# Mutating an antibody Fv against a response regulator

The starting design is an antibody Fv that sits across a largely helical surface of its target, a Pseudomonadota response regulator containing a CheY-like receiver domain and an AraC-type DNA-binding domain. All structures and effects on binding described here are a prediction model's estimates, presumably reasonable but never measured.

The target sequence, which may cover only one domain, is: MASPLLLIVDDSKMARMMIAHIVRDLRPDWRLAEAANGAEALTMLEQEPPSLVSMDINMPGMSGLEVAGRIRLHYPEIRIVLCTANIQDAVRKTAEKAGVKFVAKPITPASVARMVALFEE

The starting Fv is: VH: QVQLQESGPGLVKPSETLSLTCTVSGFSISNQIWHWVRQAPGKGLEWLGVILKNGNTYYNTPFTSRLTISVDTSKNQFSLKLSSVTAADTAVYYCARDKLVYLGHWGQGTLVTVSS VL: EIVLTQSPDFQSVTPKEKVTITCRASQSSVLIMHWYQQKPDQSPKLLIKHNSVLQSGIPSRFSGSGSGTDFTLTINSLEAEDAATYYCQQSSIYSLTFGQGTKLEIK

A model of the two together, with the target as the first chain:
Amino acid sequence: MASPLLLIVDDSKMARMMIAHIVRDLRPDWRLAEAANGAEALTMLEQEPPSLVSMDINMPGMSGLEVAGRIRLHYPEIRIVLCTANIQDAVRKTAEKAGVKFVAKPITPASVARMVALFEE
Amino acid sequence: QVQLQESGPGLVKPSETLSLTCTVSGFSISNQIWHWVRQAPGKGLEWLGVILKNGNTYYNTPFTSRLTISVDTSKNQFSLKLSSVTAADTAVYYCARDKLVYLGHWGQGTLVTVSS
Amino acid sequence: EIVLTQSPDFQSVTPKEKVTITCRASQSSVLIMHWYQQKPDQSPKLLIKHNSVLQSGIPSRFSGSGSGTDFTLTINSLEAEDAATYYCQQSSIYSLTFGQGTKLEIK
């Protein structure tokens, strides 16, 4: 099996570094890429589609949920996990319709382990 | 090269159904997402609707009851039907290919006039 | 529902001038903006995608910028062939929205 490529999308460099560090410990065979916003993420998808996307829901520009939904329409094979501080019913329903999973912030070894488990379901 | 070409009657009578076909060449229509957009003379672009890879459709709110978009993969075509037309539906109609979040390929457009 | 409002609706411009067209989104949940050029009797052509990425084959005098609710298309040294109508566009999960258009004419 080819090694998965995980794209980490978050406007916080600290958050991306924390996710990358913990994922590297849990899955050293995964390739990692980073994007600071939705526009960078979409540009990178056009060049090399990842198999996995970790997406912060609250970013400048297009919301993480909207970006994730659009990616899923074109690439239903890409697994996407949203990172959110608040899991409101409206967000949950929209994520379910788009086939997108989520984990709660803050970024911790536990929440990243949860994220990895969701990518592997 | 990918090319899209709209075709259909240029004149439609009020209350009848406007019917257009977009023929795609140089590219398979399968596993792609397709849009219809129109432009009334002298006016801006108006998104009409989309047909997704799985055949599901989504229409702009004013057109929900009148618009049907469908795909015929055997002919490499997708179609637009707009029922109960009025003069307000006179426009140039474009088919276009969705490229993730923008429309990257457009047909040349076809003018449809709704007149008695 | 997102509304995109462009400014100006129309502008008569002199060659070599810098031209700025703005696009404002009605909601603070801010979008990734794309820009199209439409010359008379032609279909729209993509100029800029993902806020600022120039489409292949588009001259470097075109640039895009912006974030939040405010986005701009800039033509740094207008040429006569740039006389056209310009549209901004955003997408939601299933739908698209266009701005009303900005027409540029050469004077």
């Amino acid at each position: 099996m080819a090694s998965p490529l995980l794209l980490i999308v978050d406007d916080s460099k600290m958050a991306r570094m924390m996710i990358a560090h913990i994922v590297r410990d849990l899955r050293p065979d995964w390739r990692l890429a980073e994007a600071a916003n939705g526009a960078e993420a979409l540009t990178m998808l056009e060049q090399e589609p990842p198999s996995l996307v970790s997406m912060d829901i609250n970013m400048p520009g297009m919301s993480g949920l909207e970006v994730a939904g659009r990616i899923r329409l074109h690439y239903p094979e890409i697994r996407i996990v949203l990172c959110t501080a608040n899991i409101q019913d409206a967000v949950r329903k929209t994520a379910e319709k788009a086939g997108v999973k989520f984990v709660a912030k803050p970024i911790t070894p536990a929440s990243v382990a949860r994220m990895v488990a969701l990518f592997e379901e | 090269q990918v090319q899209l070409q709209e075709s259909g009657p240029g004149l439609v009578k009020p209350s009848e159904t406007l019917s257009l076909t977009c023929t795609v060449s140089g590219f398979s229509i399968s596993n792609q997402i397709w849009h219809w957009v129109r432009q009334a003379p002298g006016k801006g672009l108006e998104w009409l609707g989309v047909i997704l890879k799985n055949g599901n459709t989504y229409y702009n709110t004013p057109f929900t009851s009148r618009l049907t978009i469908s795909v015929d993969t055997s002919k490499n075509q997708f179609s637009l039907k707009l029922s109960s037309v009025t003069a307000a539906d006179t426009a140039v109609y474009y088919c276009a290919r969705d490229k993730l979040v923008y429309l990257g390929h457009w047909g040349q457009g076809t003018l449809v006039t709704v007149s008695s | 529902e997102i509304v995109l409002t462009q400014s100006p609706d129309f502008q008569s411009v002199t060659p070599k001038e810098k031209v700025t067209i703005t696009c404002r989104a009605s909601q603070s949940s801010v979008l990734i903006m794309h820009w199209y050029q439409q010359k008379p009797d032609q279909s729209p052509k993509l100029l800029i995608k993902h806020n600022s990425v120039l489409q292949s084959g588009i001259p470097s005098r075109f640039s895009g910028s912006g974030s939040g609710t405010d986005f701009t298309l800039t033509i740094n040294s207008l040429e006569a062939e740039d006389a056209a109508t310009y549209y901004c566009q955003q997408s939601s999960i299933y739908s698209l929205t266009f701005g009303q258009g900005t027409k540029l004419e050469i004077k």

Numbering is sequential along each chain. Target Leu73 and His74 are covered by heavy-chain Ile33, Leu52 and Lys53 and light-chain Tyr94, while light-chain Ile93 lies against target Glu66 and Gly69. Target Arg70 forms a salt bridge with heavy-chain Asp98. Light-chain Ile32 and His50 rest on the helix carrying target Ala39 and Leu42, and target Glu46 bonds with heavy-chain Tyr102 and light-chain Lys49 and His50. Each candidate is made from the incumbent, the best design so far, and compared with it.

1. Heavy-chain Tyr102 to Asn with light-chain His50 to Lys gives a far poorer predicted binder. Both original rings lie against target Glu46 and hydrogen-bond to it, and the histidine also covers target Ala39, Leu42 and Thr43. The candidate cannot be placed reliably on the target, so its contacts are unknown. A short amide and a flexible amine may be poor substitutes for rings that supply both packing and polar bonds.

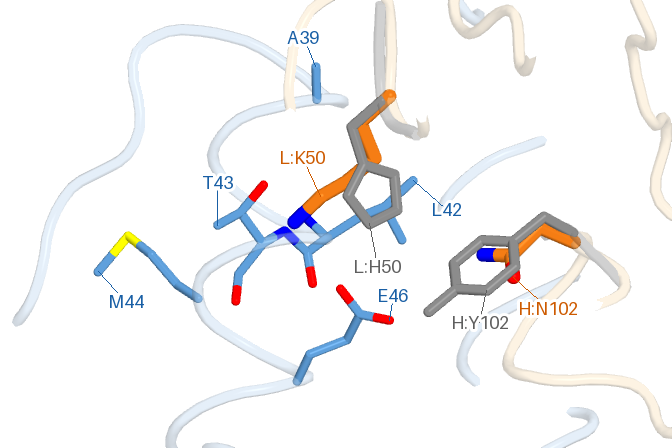
Light-chain His50 to Lys and heavy-chain Tyr102 to Asn are overlaid on the incumbent's pose, with old side chains gray, new ones orange and target residues, including Leu42 and Glu46, blue. Throughout, dashed lines are the polar contacts of just the one model drawn; the text counts only contacts that most of the models share.

2. Heavy-chain Ile33 to Gln is paired with light-chain Leu31 to Met, and predicted binding is much poorer. The isoleucine packs against target Leu73 and His74, whereas the leucine only grazes target Gly61 and Met62. No dependable pose emerges. Putting a polar amide in a hydrophobic contact is a plausible cost, although the two mutations are not separated.

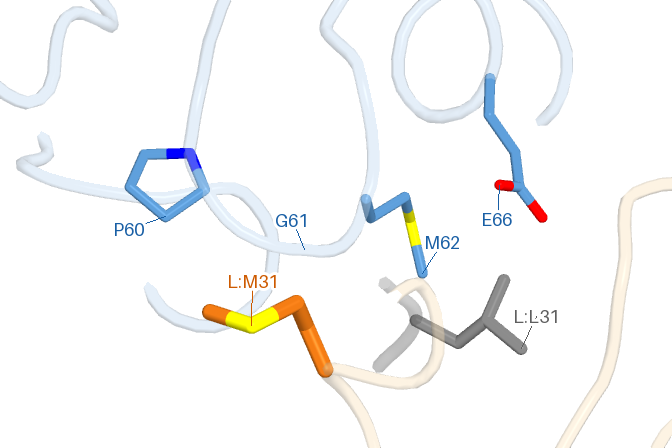
Light-chain Leu31 to Met is shown near target Gly61, Met62 and Glu66.

3. With light-chain Ser91 to Arg and Ser92 to Gly, the Fv is a far poorer predicted binder. In the incumbent, light-chain Ser91 brushes target Arg70, and the backbone of light-chain Ser92 hydrogen-bonds to it. The new binding geometry is uncertain. The added arginine might crowd or repel the target's own, while glycine might loosen the CDR-L3 loop.

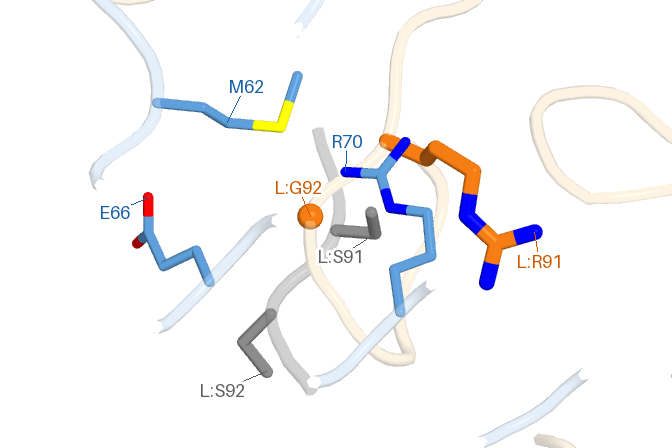
Light-chain Ser91 to Arg and Ser92 to Gly appear with target Met62, Glu66 and Arg70.

4. Light-chain Val30 to Thr and Lys49 to Arg leave predicted binding about the same, and the starting design remains the incumbent. The valine's contact with target Gly61 disappears, suggesting that it matters little. Arginine keeps the lysine's salt bridge to target Glu46 and also packs against it, so either positive side chain appears to suit this framework position.

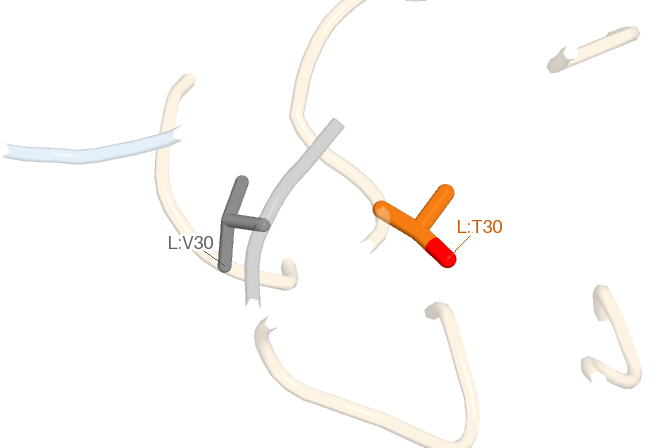
Light-chain Val30 to Thr is overlaid on the candidate's pose, with no target residue near enough to draw.

5. Combining light-chain Ile93 to Asp with Leu96 to Trp produces a much poorer predicted binder. The isoleucine lies on target Glu66 and Gly69, and the leucine just reaches target Arg70. Without a trustworthy pose, the reasons remain conjecture: aspartate would bring negative charge toward a glutamate, and tryptophan may need more room than the site offers.

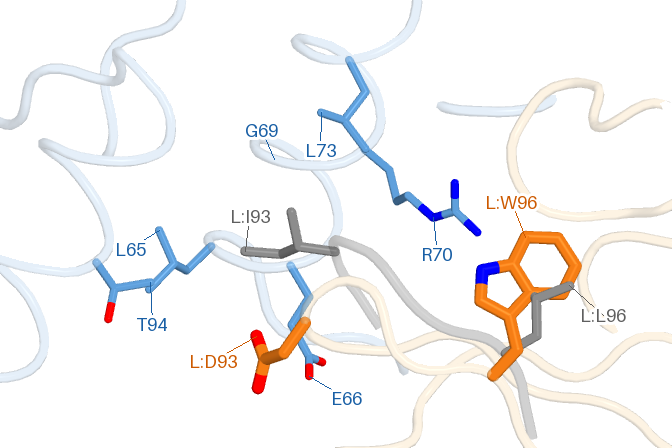
Light-chain Ile93 to Asp and Leu96 to Trp are laid onto the incumbent's pose near target Glu66, Gly69 and Arg70.

6. The candidate carrying light-chain Ile32 to Val and Asn51 to Trp is a far poorer predicted binder. The isoleucine spans target Gly38, Ala39, Leu42 and Met62, while the asparagine makes only glancing contact with target Ala39. The model finds no convincing placement. Valine may underfill this largely nonpolar patch, tryptophan may crowd its edge, or both.

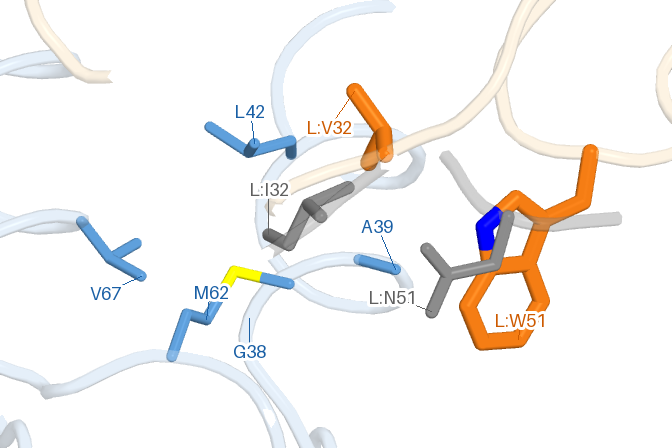
Light-chain Ile32 to Val and Asn51 to Trp are shown with target Gly38, Ala39, Leu42 and Met62.

7. Heavy-chain Asn56 to Glu with Lys99 to Leu gives a far better predicted binder, and both mutations are carried forward. Their direct contacts do not explain the gain. Heavy-chain position 56 has no lasting target contact before or after, and position 99 only skims target Glu46 and His74 in either form. Both mutations make the Fv's net charge more negative, so an electrostatic effect is possible, as is a change in how the loops settle.

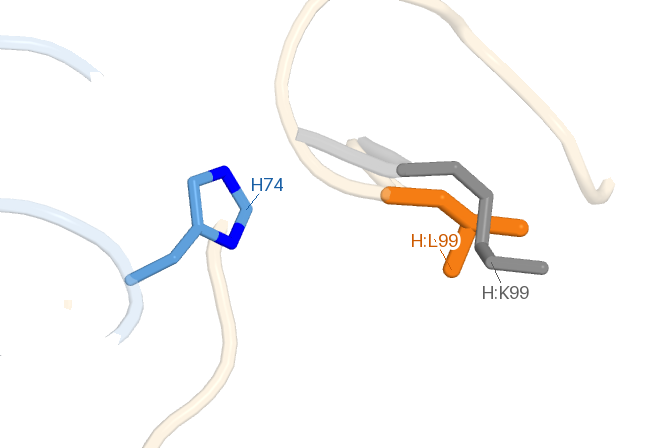
Heavy-chain Lys99 to Leu is shown beside target His74.

8. Introducing heavy-chain Lys53 to Pro and light-chain Ser91 to Asn makes predicted binding much poorer. The lysine packs against target His74 and hydrogen-bonds to its backbone. Proline, which cannot donate a hydrogen bond, merely grazes target Leu73. Light-chain position 91 stays in faint contact with target Arg70. Losses elsewhere include the packing of light-chain Ile32 on target Leu42. The proline is the likelier cause, though it is not tested alone.

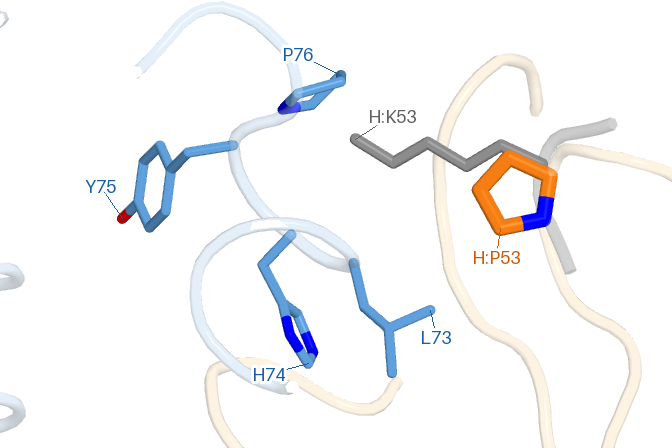
Heavy-chain Lys53 to Pro appears with target Leu73, His74, Tyr75 and Pro76.

9. Light-chain Ser91 to Asn, now joined by Ile93 to Asn, yields a far poorer predicted binder. In this incumbent the serine makes only marginal contacts, while the isoleucine covers target Glu66 and Gly69 and bonds through its backbone to target Arg70. The candidate has no reliable pose, but the loss of that nonpolar side chain is a reasonable suspect.

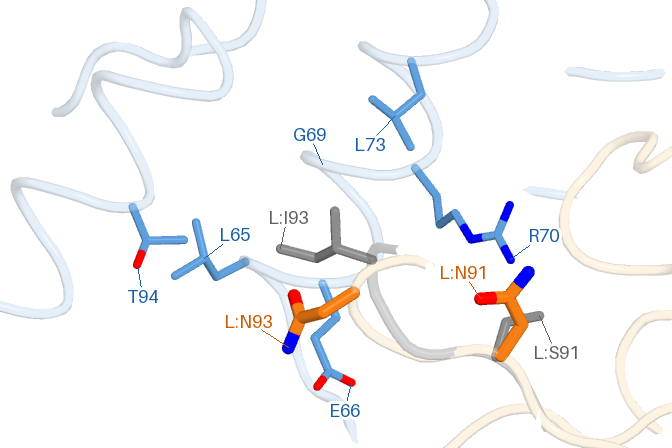
Light-chain Ser91 to Asn and Ile93 to Asn are overlaid on the incumbent's pose near target Glu66, Gly69 and Arg70.

10. When heavy-chain Leu99 to Phe accompanies light-chain Ile93 to Thr, the result is a much poorer predicted binder. Threonine only brushes target Glu66, Gly69 and Leu73, in place of the isoleucine's firmer packing. Target Arg70 loses its salt bridge with heavy-chain Asp98 and its bond to the backbone of heavy-chain Leu100, and heavy-chain Tyr58 releases target Lys97. New backbone hydrogen bonds, from the phenylalanine to target His74 and from light-chain Ser91 to target Arg70, do not rescue the candidate.

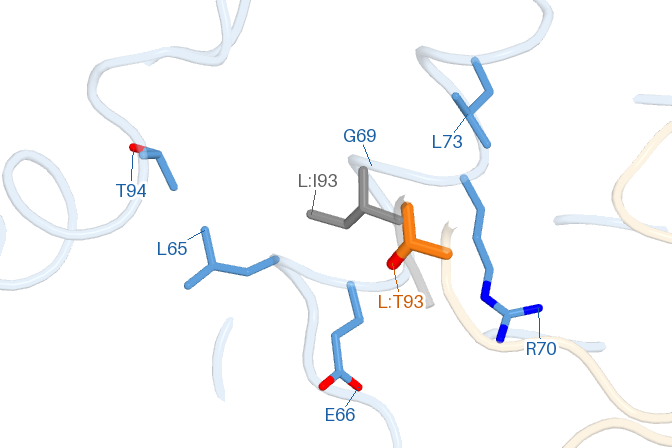
Light-chain Ile93 to Thr is shown with target Glu66, Gly69, Arg70 and Leu73.

11. Light-chain Ile93 to Asn and Tyr94 to Phe together make a far poorer predicted binder. The original pair covers target Glu66, Gly69 and Leu73, and the new pair cannot be positioned with confidence. Phenylalanine retains the aromatic ring, so the polar asparagine seems the more disruptive change, although the missing hydroxyl could also matter.

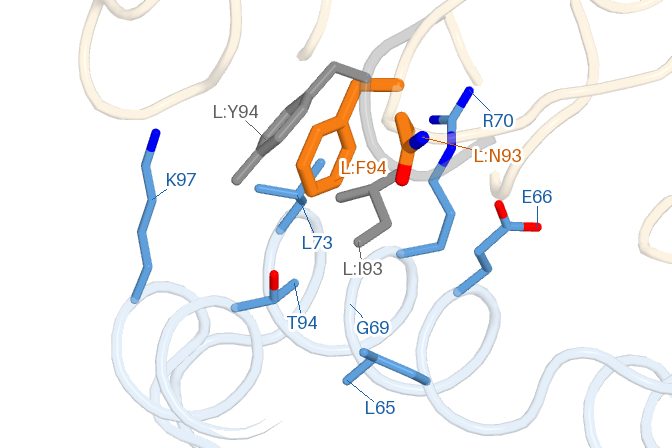
Light-chain Ile93 to Asn and Tyr94 to Phe are laid onto the incumbent's pose near target Glu66, Gly69 and Leu73.

12. With heavy-chain Tyr58 to Asn and light-chain Ile93 to Val, the Fv is a poorer predicted binder. The tyrosine's hydrogen bond to target Lys97 is lost, and valine only skims the helix on which isoleucine rests. Heavy-chain Leu100 also loses its backbone bonds to target Arg70 and His74, and heavy-chain Val101 leaves target Leu42. The setback is milder than in candidates with polar residues at light-chain position 93, perhaps because valine remains hydrophobic, but the partner mutations differ.

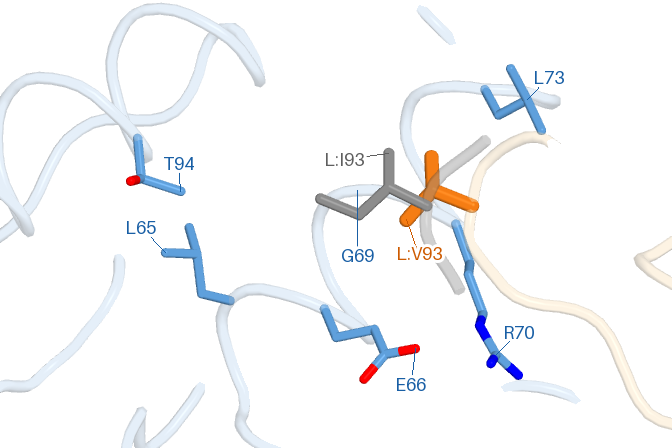
Light-chain Ile93 to Val appears with target Glu66, Gly69, Arg70 and Leu73.

13. Combining light-chain Val30 to Gly with Val53 to Thr produces a better predicted binder, which becomes the incumbent. Threonine, similar in shape to valine, keeps the packing against target Thr43 and adds a hydrogen bond to it. Glycine lightly touches target Gly61, Met62 and Glu66, where the preceding incumbent's valine has no stable contact. Light-chain Asn51 now packs against target Ala39, and the backbone of light-chain Ser91 bonds to target Arg70. Either mutation could be responsible. The bonds from heavy-chain Tyr58, Asp98 and Leu100 that vanish in candidate 10 vanish here too, so their loss alone is unlikely to explain that earlier result.

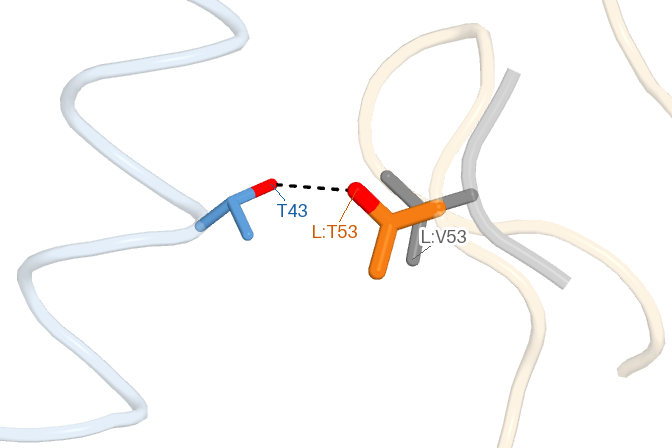
Light-chain Val53 to Thr is shown beside target Thr43.

14. Applied to this incumbent, light-chain Ile93 to Asn and Tyr94 to Phe again give a far poorer predicted binder. Phenylalanine preserves the contact with target Leu73, but asparagine gives up the packing on target Gly69 and only grazes target Arg70. Heavy-chain Leu52 and Asp98 stop packing against target Leu73 and His74, respectively, although heavy-chain Lys53 gains a bond to the backbone of target Leu73. The pattern points toward the asparagine without isolating it.

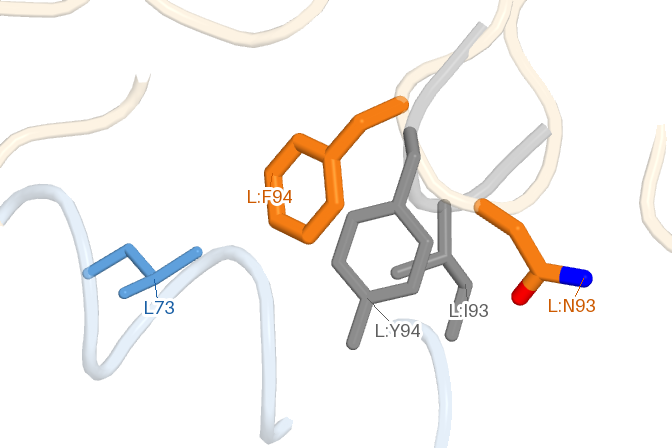
Light-chain Ile93 to Asn and Tyr94 to Phe are overlaid on the candidate's pose beside target Leu73.

15. Heavy-chain Val101 to Leu with light-chain Ser91 to Asn gives a comparable predicted binder, so the incumbent stays. Leucine keeps the contact with target Arg70 and extends to target His74, and light-chain Ile32 regains target Leu42. Asparagine retains the serine's hydrogen bond to target Arg70, as is reasonable for a bond made by the backbone. This tolerance suggests that its partner mutations drive the losses in candidates 8 and 9, although the background differs.

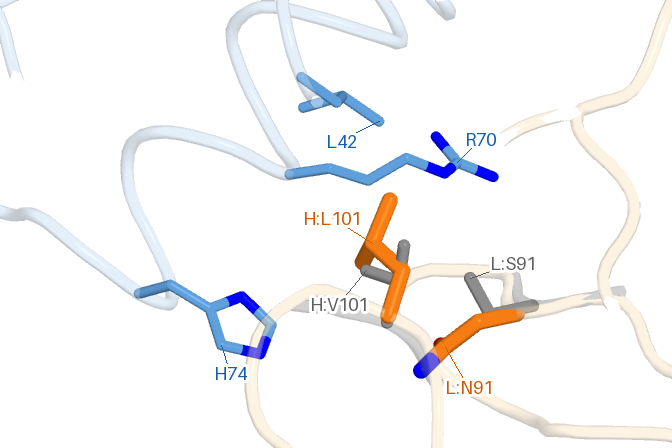
Heavy-chain Val101 to Leu and light-chain Ser91 to Asn appear with target Leu42, Arg70 and His74.

The best design overall is candidate 13, carrying heavy-chain Asn56 to Glu and Lys99 to Leu together with light-chain Val30 to Gly and Val53 to Thr. It is a far better predicted binder than the starting Fv, and its interface is modelled with confidence.

Its sequence is: VH: QVQLQESGPGLVKPSETLSLTCTVSGFSISNQIWHWVRQAPGKGLEWLGVILKNGETYYNTPFTSRLTISVDTSKNQFSLKLSSVTAADTAVYYCARDLLVYLGHWGQGTLVTVSS VL: EIVLTQSPDFQSVTPKEKVTITCRASQSSGLIMHWYQQKPDQSPKLLIKHNSTLQSGIPSRFSGSGSGTDFTLTINSLEAEDAATYYCQQSSIYSLTFGQGTKLEIK

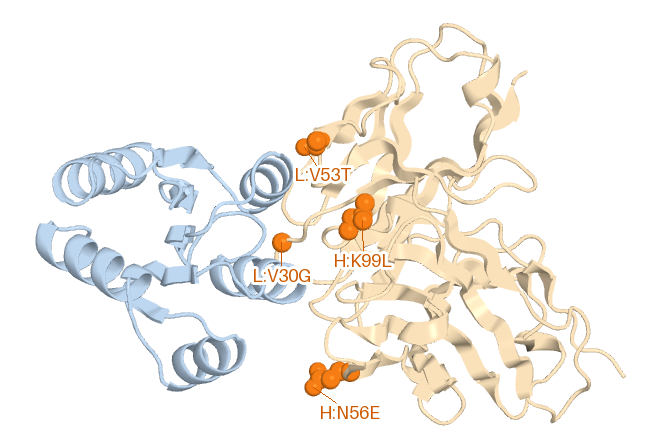
The final complex is shown with the target pale blue, the Fv pale orange and the mutated side chains as orange spheres.

Along the target helix bearing Gly69, Leu73 and His74, the predictions favor hydrophobic cover from heavy-chain Ile33, Leu52 and Leu100 and light-chain Ile93 and Tyr94. Heavy-chain Lys53, Asp98 and the Leu99 backbone add hydrogen bonds to target His74. Target Arg70 is served by an aliphatic residue at heavy-chain position 101 and a CDR-L3 backbone bond, and its salt bridge appears dispensable. On the other helix, the predictions favor light-chain Ile32 and His50 over target Ala39 and its neighbors, and a small hydroxyl-bearing residue at light-chain position 53 facing target Thr43. Target Glu46 is matched by a positive charge at light-chain position 49 and the hydrogen-bonding rings of light-chain His50 and heavy-chain Tyr102.

The predictions also support keeping heavy-chain Glu56 with Leu99, and light-chain Gly30 with Thr53. They disfavor smaller or polar replacements for the interface isoleucines, most consistently light-chain Ile93, as well as loss of the rings at target Glu46, proline at heavy-chain position 53, arginine at light-chain position 91 and tryptophan at light-chain position 51 or 96. Because every mutation comes with a partner, each preference at a single position remains an inference.